Nanobody changes at a helix, loop and strand of an AsnC family protein

The surface this nanobody covers is one continuous stretch of an AsnC family protein from Paracoccaceae: the end of a helix, a short loop and the strand that follows. It offers acidic side chains, a small hydrophobic patch and backbone groups available for hydrogen bonding.

Target sequence: MTTCVFVQIRCKPGTTYKVAEEIALREIHSELYSTSGEYDLLMKLYIPEGEDIGKFINEHLLDIDGIERSLTTLTFKAF

Starting nanobody: QVQLQESGGGLVQPGGSLRLSCAASGSISDDNIMGWYRQTPGNQRELVATISRRGSPLYADSLKGRFTISRENAENTVYLQMNSLKPEDTAIYYCKYAKYLSGGKRIDYWGQGTQVTVSS

Folding the sequences together gives this model.
Amino acid sequence: MTTCVFVQIRCKPGTTYKVAEEIALREIHSELYSTSGEYDLLMKLYIPEGEDIGKFINEHLLDIDGIERSLTTLTFKAF
Amino acid sequence: QVQLQESGGGLVQPGGSLRLSCAASGSISDDNIMGWYRQTPGNQRELVATISRRGSPLYADSLKGRFTISRENAENTVYLQMNSLKPEDTAIYYCKYAKYLSGGKRIDYWGQGTQVTVSS
Repeated sequence: MTTCVFVQIRCKPGTTYKVAEEIALREIHSELYSTSGEYDLLMKLYIPEGEDIGKFINEHLLDIDGIERSLTTLTFKAF
Repeated sequence: QVQLQESGGGLVQPGGSLRLSCAASGSISDDNIMGWYRQTPGNQRELVATISRRGSPLYADSLKGRFTISRENAENTVYLQMNSLKPEDTAIYYCKYAKYLSGGKRIDYWGQGTQVTVSS
């Protein structure tokens, strides 16, 4: 069973567009939005079965230049 | 809604070159990513390269330096130049069109695949 997670991403000033393009080129997400508030991007993705969620995010997302911090929210049930 | 037509595959000797092309037609979006994936029997499709409409490319790490992705936006066509081909590059190569909707959702369209065979 794949795990649906949401990741909020805070970007360095002026880098949000570049970060979003890099995420798009990696094609790891299902949905990606710019947002207001403390974070700049909201990403929805599905973690493959058998993958460590934290390791997957670290390896596939956090090496993108321009990301200051992220917050991963696990989900349990879709309604 | 988006149709993809791949071409350019075939049989080539090790060290040879091939150029794949893929033309997209139909409901073309202003915001899209085109790319190439490949698949060998019994394995999952793996990313080869993607490219934005602005021409920004991304390559799988193992393929840097040998493969070049480019695109022609006027024709909605993506190309993959494959040089210094090795037997391990033998696979079905699939074109992918990632259409981005105004609501942030990505819809993926896949070509039927073109066979690349590198025989030693």

On the target, the helix presents E21, A24, L25 and R26, the loop runs from E27 to H29, and the strand from S30 to Y33. The nanobody's CDR1 and CDR2 face the helix, while CDR3 follows the loop and strand. Numbering is sequential along each chain, with no antibody scheme applied. All structures and outcomes here are computed predictions for the interface, and none is measured.

The first step, I33V/P57S/L58Y, is predicted to be advantageous and becomes the running best. In CDR1, the shorter valine keeps target L25 but lets go of A24. In CDR2, position 57 only grazes L25 as either residue, and tyrosine takes over leucine's place against L25 and R26. Nanobody framework residue L47 also reaches R26. The broad ring may cover the helix better, but the three changes share the credit.

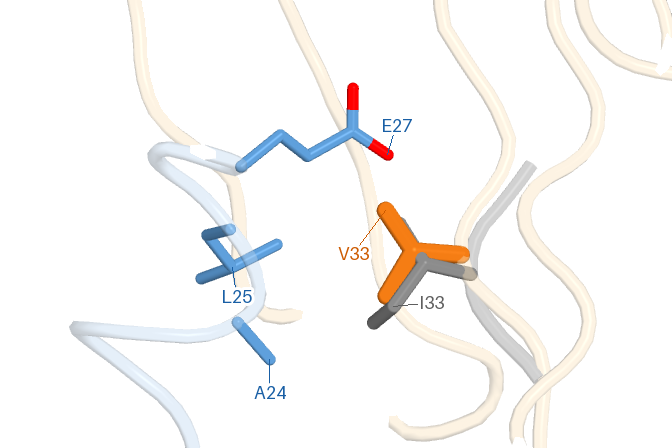
I33V beside target A24, L25 and E27, with the old side chain in gray, the new one in orange and target residues in blue. The close-ups each come from a single predicted structure, whose polar contacts are dashed; the discussion ignores those that don't recur across predictions.

Y58D, in CDR2, is predicted to be damaging. The variant cannot be placed reliably on the target, so its contacts are unknown. Aspartate might seem a natural partner for target R26, but it probably cannot replace the surface that tyrosine lays over L25 and R26.

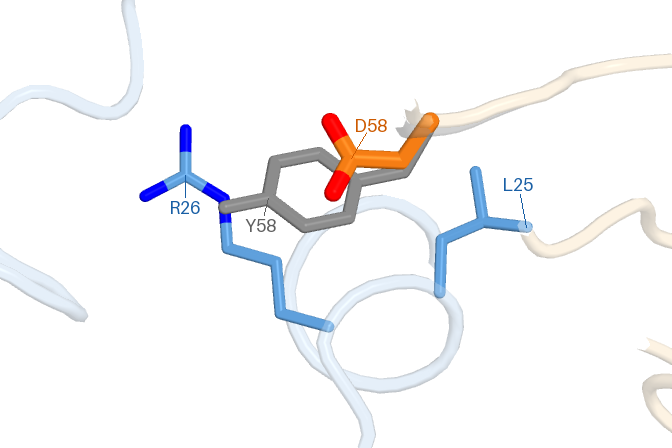
Y58D with target L25 and R26.

A98S, in CDR3, is predicted to be advantageous and is carried forward. Alanine only brushes target E27, whereas the serine hydroxyl hydrogen bonds to it, which likely explains the gain: a carboxylate receives a donor at little cost in bulk. Nanobody V33 and R106 also settle against target A24 and H29, respectively. On the other hand, nanobody Y100 loses a hydrogen bond to the A24 backbone, and D108 brings its negative charge near E27.

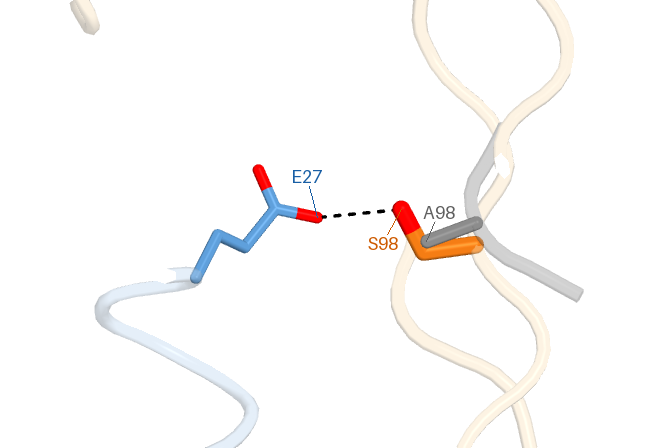
A98S next to target E27.

The next step, K105Y, is predicted to be damaging. Both side chains at this CDR3 position lie against target E31 on the strand. Lysine makes no salt bridge there, but its positive charge may still suit the acidic surroundings better than a neutral ring does.

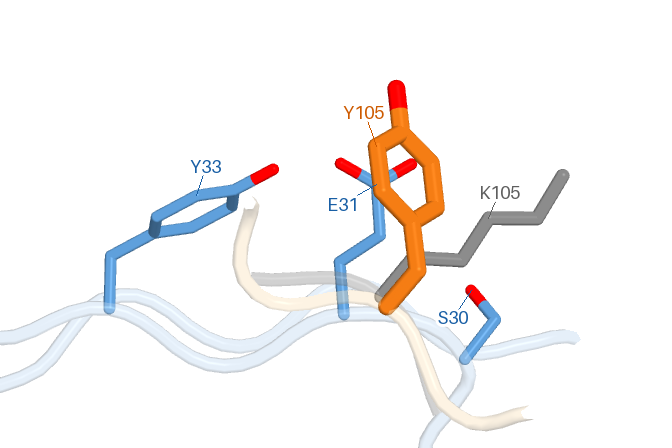
K105Y with target S30, E31 and Y33.

In CDR2, R54S is predicted to be tolerated, with no real difference, so the running best keeps arginine. A salt bridge to target E21 becomes a hydrogen bond to the same residue. A neutral donor appears to serve about as well as a charged one here.

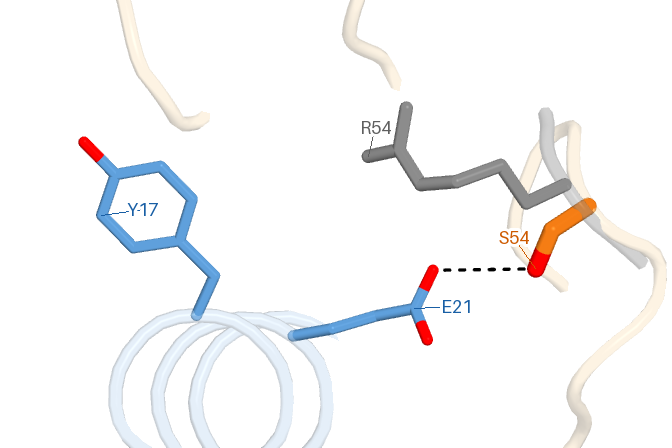
R54S with target Y17 and E21.

Together, R53I/R54S/K105Y are predicted to be damaging. Position 53 in CDR2 has no lasting target contact before or after, S54 again hydrogen bonds to E21, and Y105 rests on E31. Elsewhere, nanobody V33 leaves target L25, and R106 loses both its packing against H29 and its backbone pairing with S30. K105Y is a likely contributor, given its effect alone, though a cost from R53I cannot be excluded.

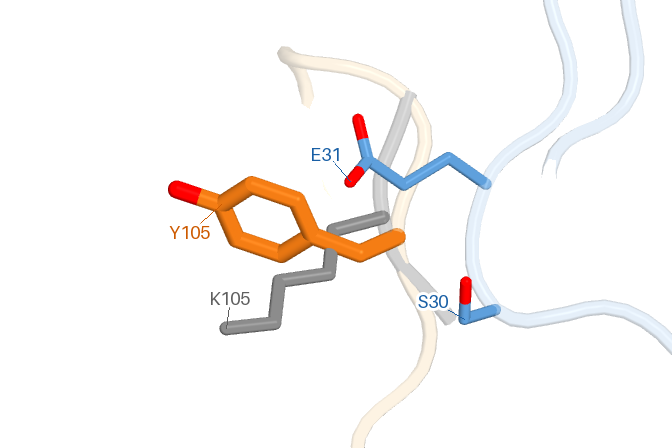
K105Y within the combined change, with target S30 and E31.

S102P, in CDR3, is predicted to be damaging. Neither residue holds a steady contact with the target, so the effect is probably indirect, with proline restricting the shape of the loop. Nanobody R106 stops packing against target H29. Y100 regains its hydrogen bond to the target A24 backbone and D108 moves away from E27, but these shifts apparently do not compensate.

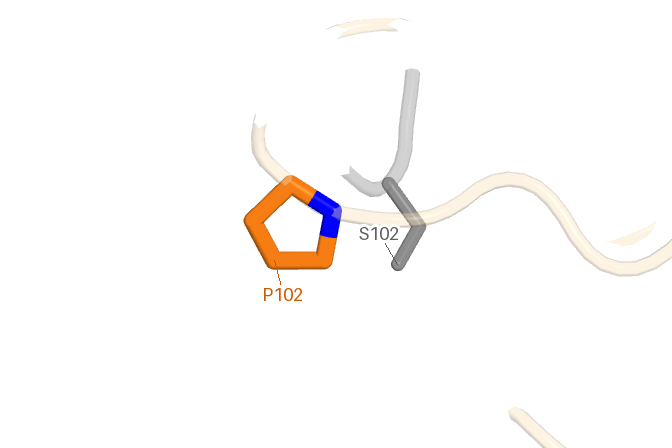
S102P, with no target residue near enough to be drawn.

The CDR3 combination K96Y/Y100V/R106N is predicted to be severely damaging, and it yields no trustworthy binding arrangement. In the running best, K96 forms a salt bridge with target E27 and Y100 leans on A24. R106 lies along E27 and H29, hydrogen bonds to their backbone and pairs its own backbone with S30. Removing both positive charges around E27 is a plausible cause, although the changes are not separated.

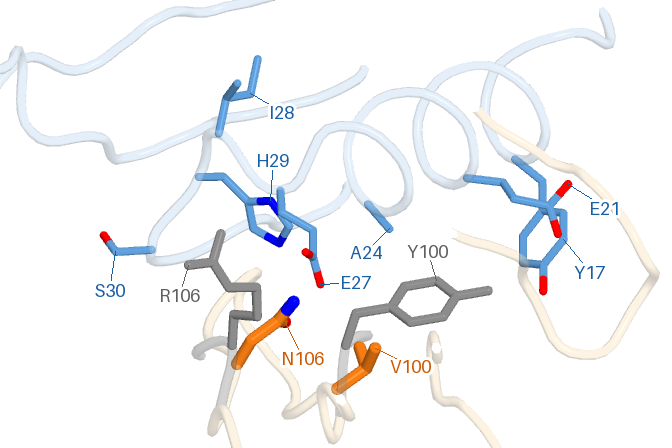
R106N and Y100V laid onto the earlier design's pose, with target residues including A24, E27, H29 and S30.

Back in CDR2, Y58N is predicted to be damaging. Asparagine still meets target L25 but no longer reaches R26. Since this side chain is neutral, the result suggests that lost size and packing surface carry a cost of their own, apart from any effect of aspartate's charge.

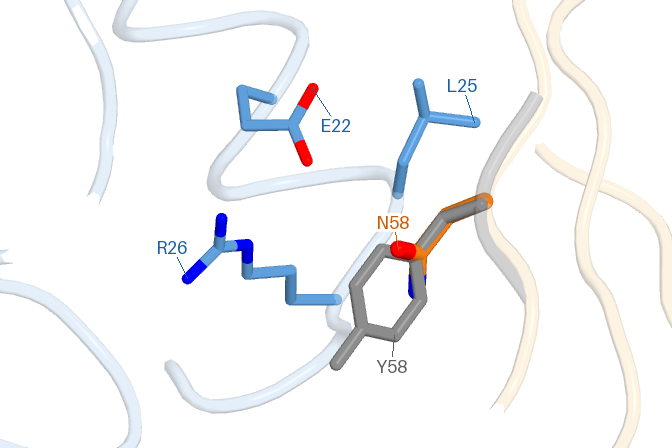
Y58N with target E22, L25 and R26.

Nearby, S56A is predicted to be tolerated, leaving the running best as it is. Serine's hydrogen bond to target E21 disappears, and alanine makes only glancing contact with E21 and L25. The bond seems dispensable, perhaps because nanobody S52 and R54 already attend to that carboxylate.

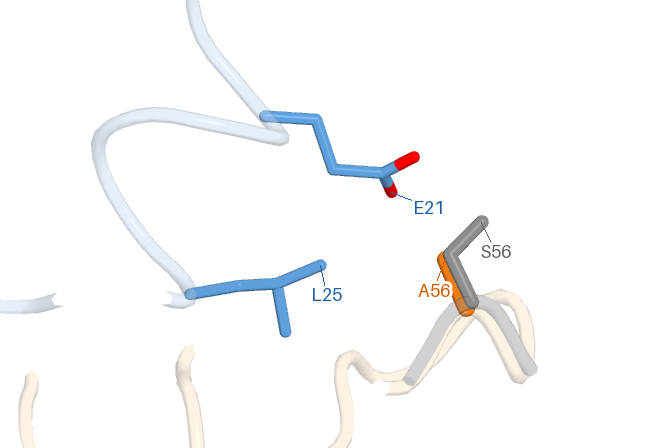
S56A beside target E21 and L25.

Y58F is predicted to be tolerated, performing about as well as the running best, which retains tyrosine. Phenylalanine covers target L25 and R26 just as tyrosine does. Set beside the aspartate and asparagine results, this points to the aromatic ring as the useful part, with the hydroxyl adding little.

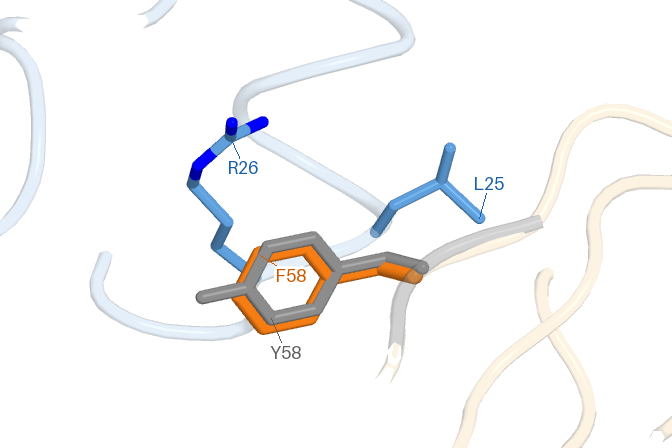
Y58F with target L25 and R26.

R54K/S56Y/Y100N, spanning CDR2 and CDR3, is predicted to be tolerated but brings no gain and is not kept. Lysine preserves the salt bridge to target E21. Y56 gives up serine's bond to E21 and just skims L25, while N100 leaves A24 for a faint contact with H29. Nanobody V33 also loses A24 and L25, and S52 its hydrogen bond to E21. The contacts do not explain why these losses cost so little.

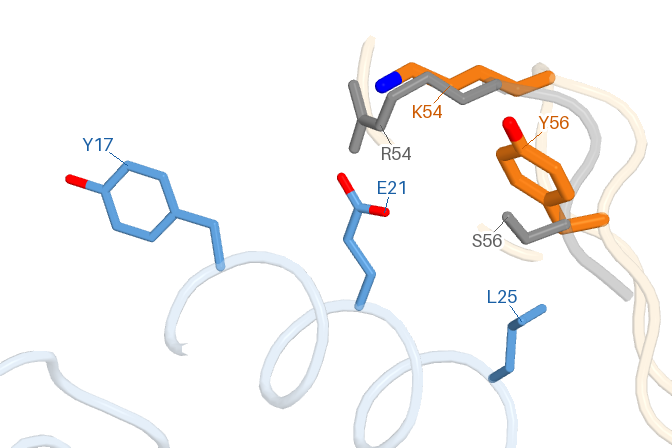
S56Y and R54K with target Y17, E21 and L25.

L101Q, in CDR3, is predicted to be advantageous and joins the running best. Neither leucine nor glutamine makes a persistent contact with the target, so the interface offers no direct explanation. A polar residue may simply suit this part of the loop better if it faces solvent, but that is conjecture.

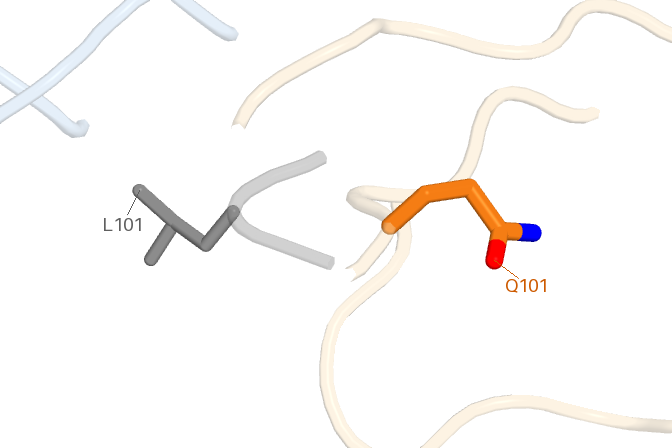
L101Q, with the old binder laid onto the new pose and no target residue close enough to show.

S52K/Y58R/K96S is predicted to be strongly damaging, and the model finds no dependable placement for it. The changes replace the small serine bonded to target E21, the ring over L25 and R26, and the lysine paired with E27. Arginine at 58 would also put a positive charge near target R26. Any of these could contribute, and a new lysine near E21 is evidently no rescue.

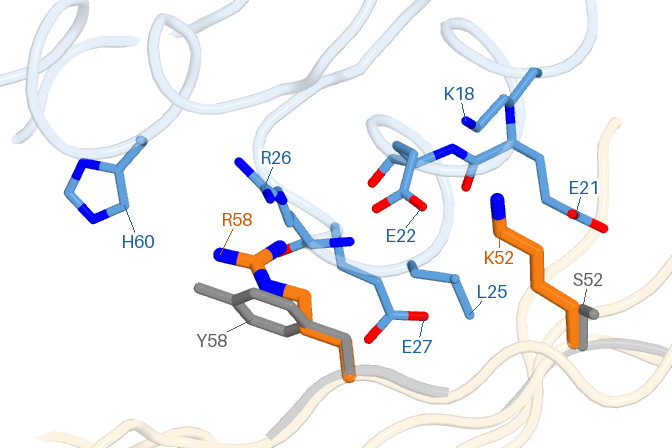
S52K and Y58R laid onto the earlier design's pose, with target residues including E21, L25, R26 and E27.

Along CDR3, G103F/K105D/R106K is predicted to be severely damaging. Position 103 stays only marginally in touch with target Y33, while D105 sets a negative charge beside E31. K106 keeps the H29 packing and S30 backbone pairing and forms a salt bridge to E27, but lacks arginine's hydrogen bonds to the target loop backbone. Nanobody G104 also loses its backbone pairing with L32. Charge repulsion and a loosened hold on the loop and strand probably both count.

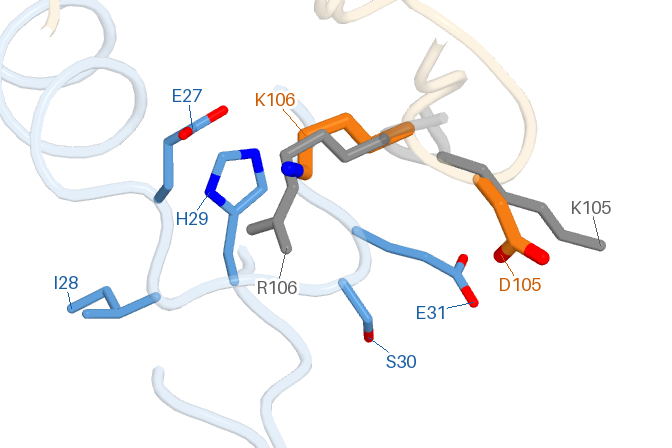
R106K and K105D with target E27, I28, H29, S30 and E31.

On its own, G103F is predicted to be damaging, though less so than in that combination. The residue actually gains a hydrogen bond from its backbone to target Y33, so the contacts do not account for the result. Glycine can adopt backbone angles that are costly for phenylalanine, and the loop may rely on that freedom.

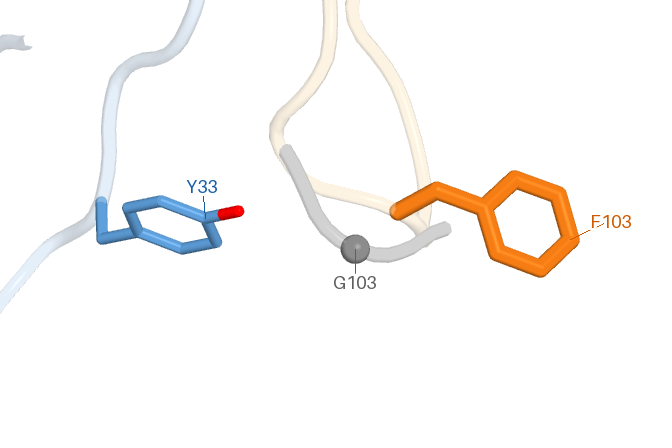
G103F beside target Y33.

S52R/S98T/Y100F is predicted to be highly damaging. The conservative CDR3 changes keep their contacts, with T98 hydrogen bonding to target E27 and F100 resting on A24. R52 lies across E21 and L25 without serine's hydrogen bond, while nanobody R54 loses its salt bridge to E21 and V33 its contact with L25. Crowding by the large arginine is the likeliest reading, although S52R is not tested alone.

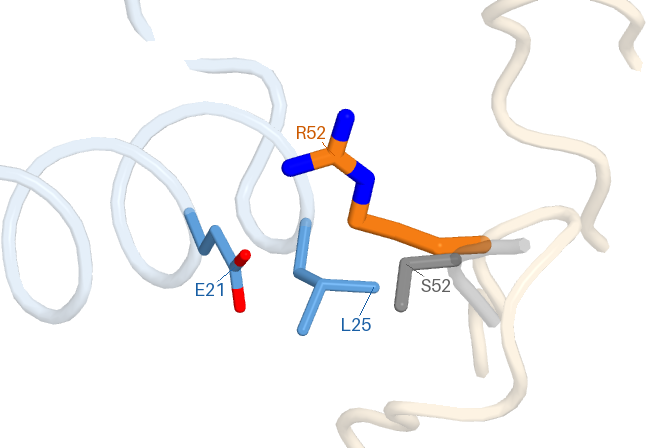
S52R with target E21 and L25.

Y58D, now made in a running best that includes S98 and Q101, is predicted to be severely damaging. This time the contacts can be read: aspartate keeps target L25 but loses R26, forming no salt bridge with it. Nanobody S52 also packs less closely against E21, and new hydrogen bonding and packing between Y100 and target H29 do not make up the difference. The missing ring again seems the main problem.

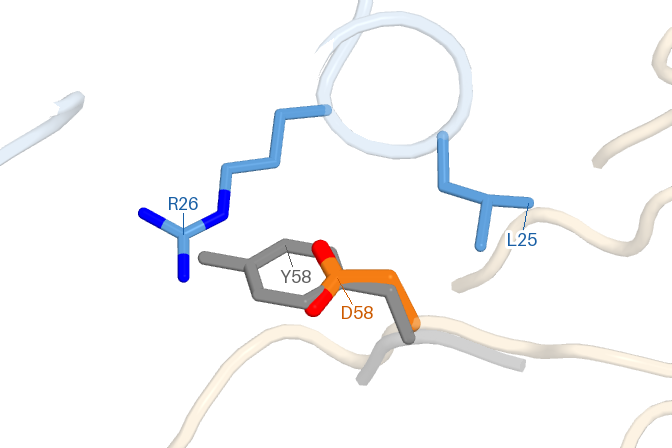
Y58D in this later background, with target L25 and R26.

The best design overall carries I33V/P57S/L58Y/A98S/L101Q. It is predicted to be far better than the starting nanobody, and its interface is modelled with moderate confidence.

Final nanobody: QVQLQESGGGLVQPGGSLRLSCAASGSISDDNVMGWYRQTPGNQRELVATISRRGSSYYADSLKGRFTISRENAENTVYLQMNSLKPEDTAIYYCKYSKYQSGGKRIDYWGQGTQVTVSS

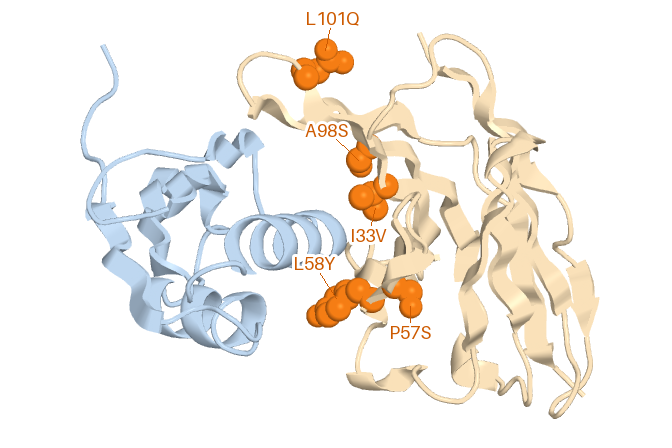
The whole final complex, with the target in pale blue, the nanobody in pale orange and side chains that differ from the start as orange spheres.

At the target helix, the predictions favor an aromatic ring at nanobody position 58, either tyrosine or phenylalanine, spanning L25 and R26, with V33 and T50 also meeting L25. For target E21 they appear to favor a small hydrogen bond donor at 52, while positions 54 and 56 are more forgiving. At the loop, they favor surrounding target E27 with donors and positive charge, supplied by nanobody Y37, K96, S98 and R106. Only S98 among these is supported by an isolated change; the case for K96 and R106, like that for S52, rests on combined changes, and Y37 is never varied.

Along the strand, the predictions favor keeping the backbone pairing of nanobody G104 and R106 with target L32 and S30, together with lysine at 105 beside E31, glycine at 103 and glutamine at 101. They argue against short polar residues at 58, tyrosine at 105, proline at 102 and phenylalanine at 103. With less certainty, they also argue against long basic side chains at 52, an acid facing target E31, and stripping away the positive charge around E27.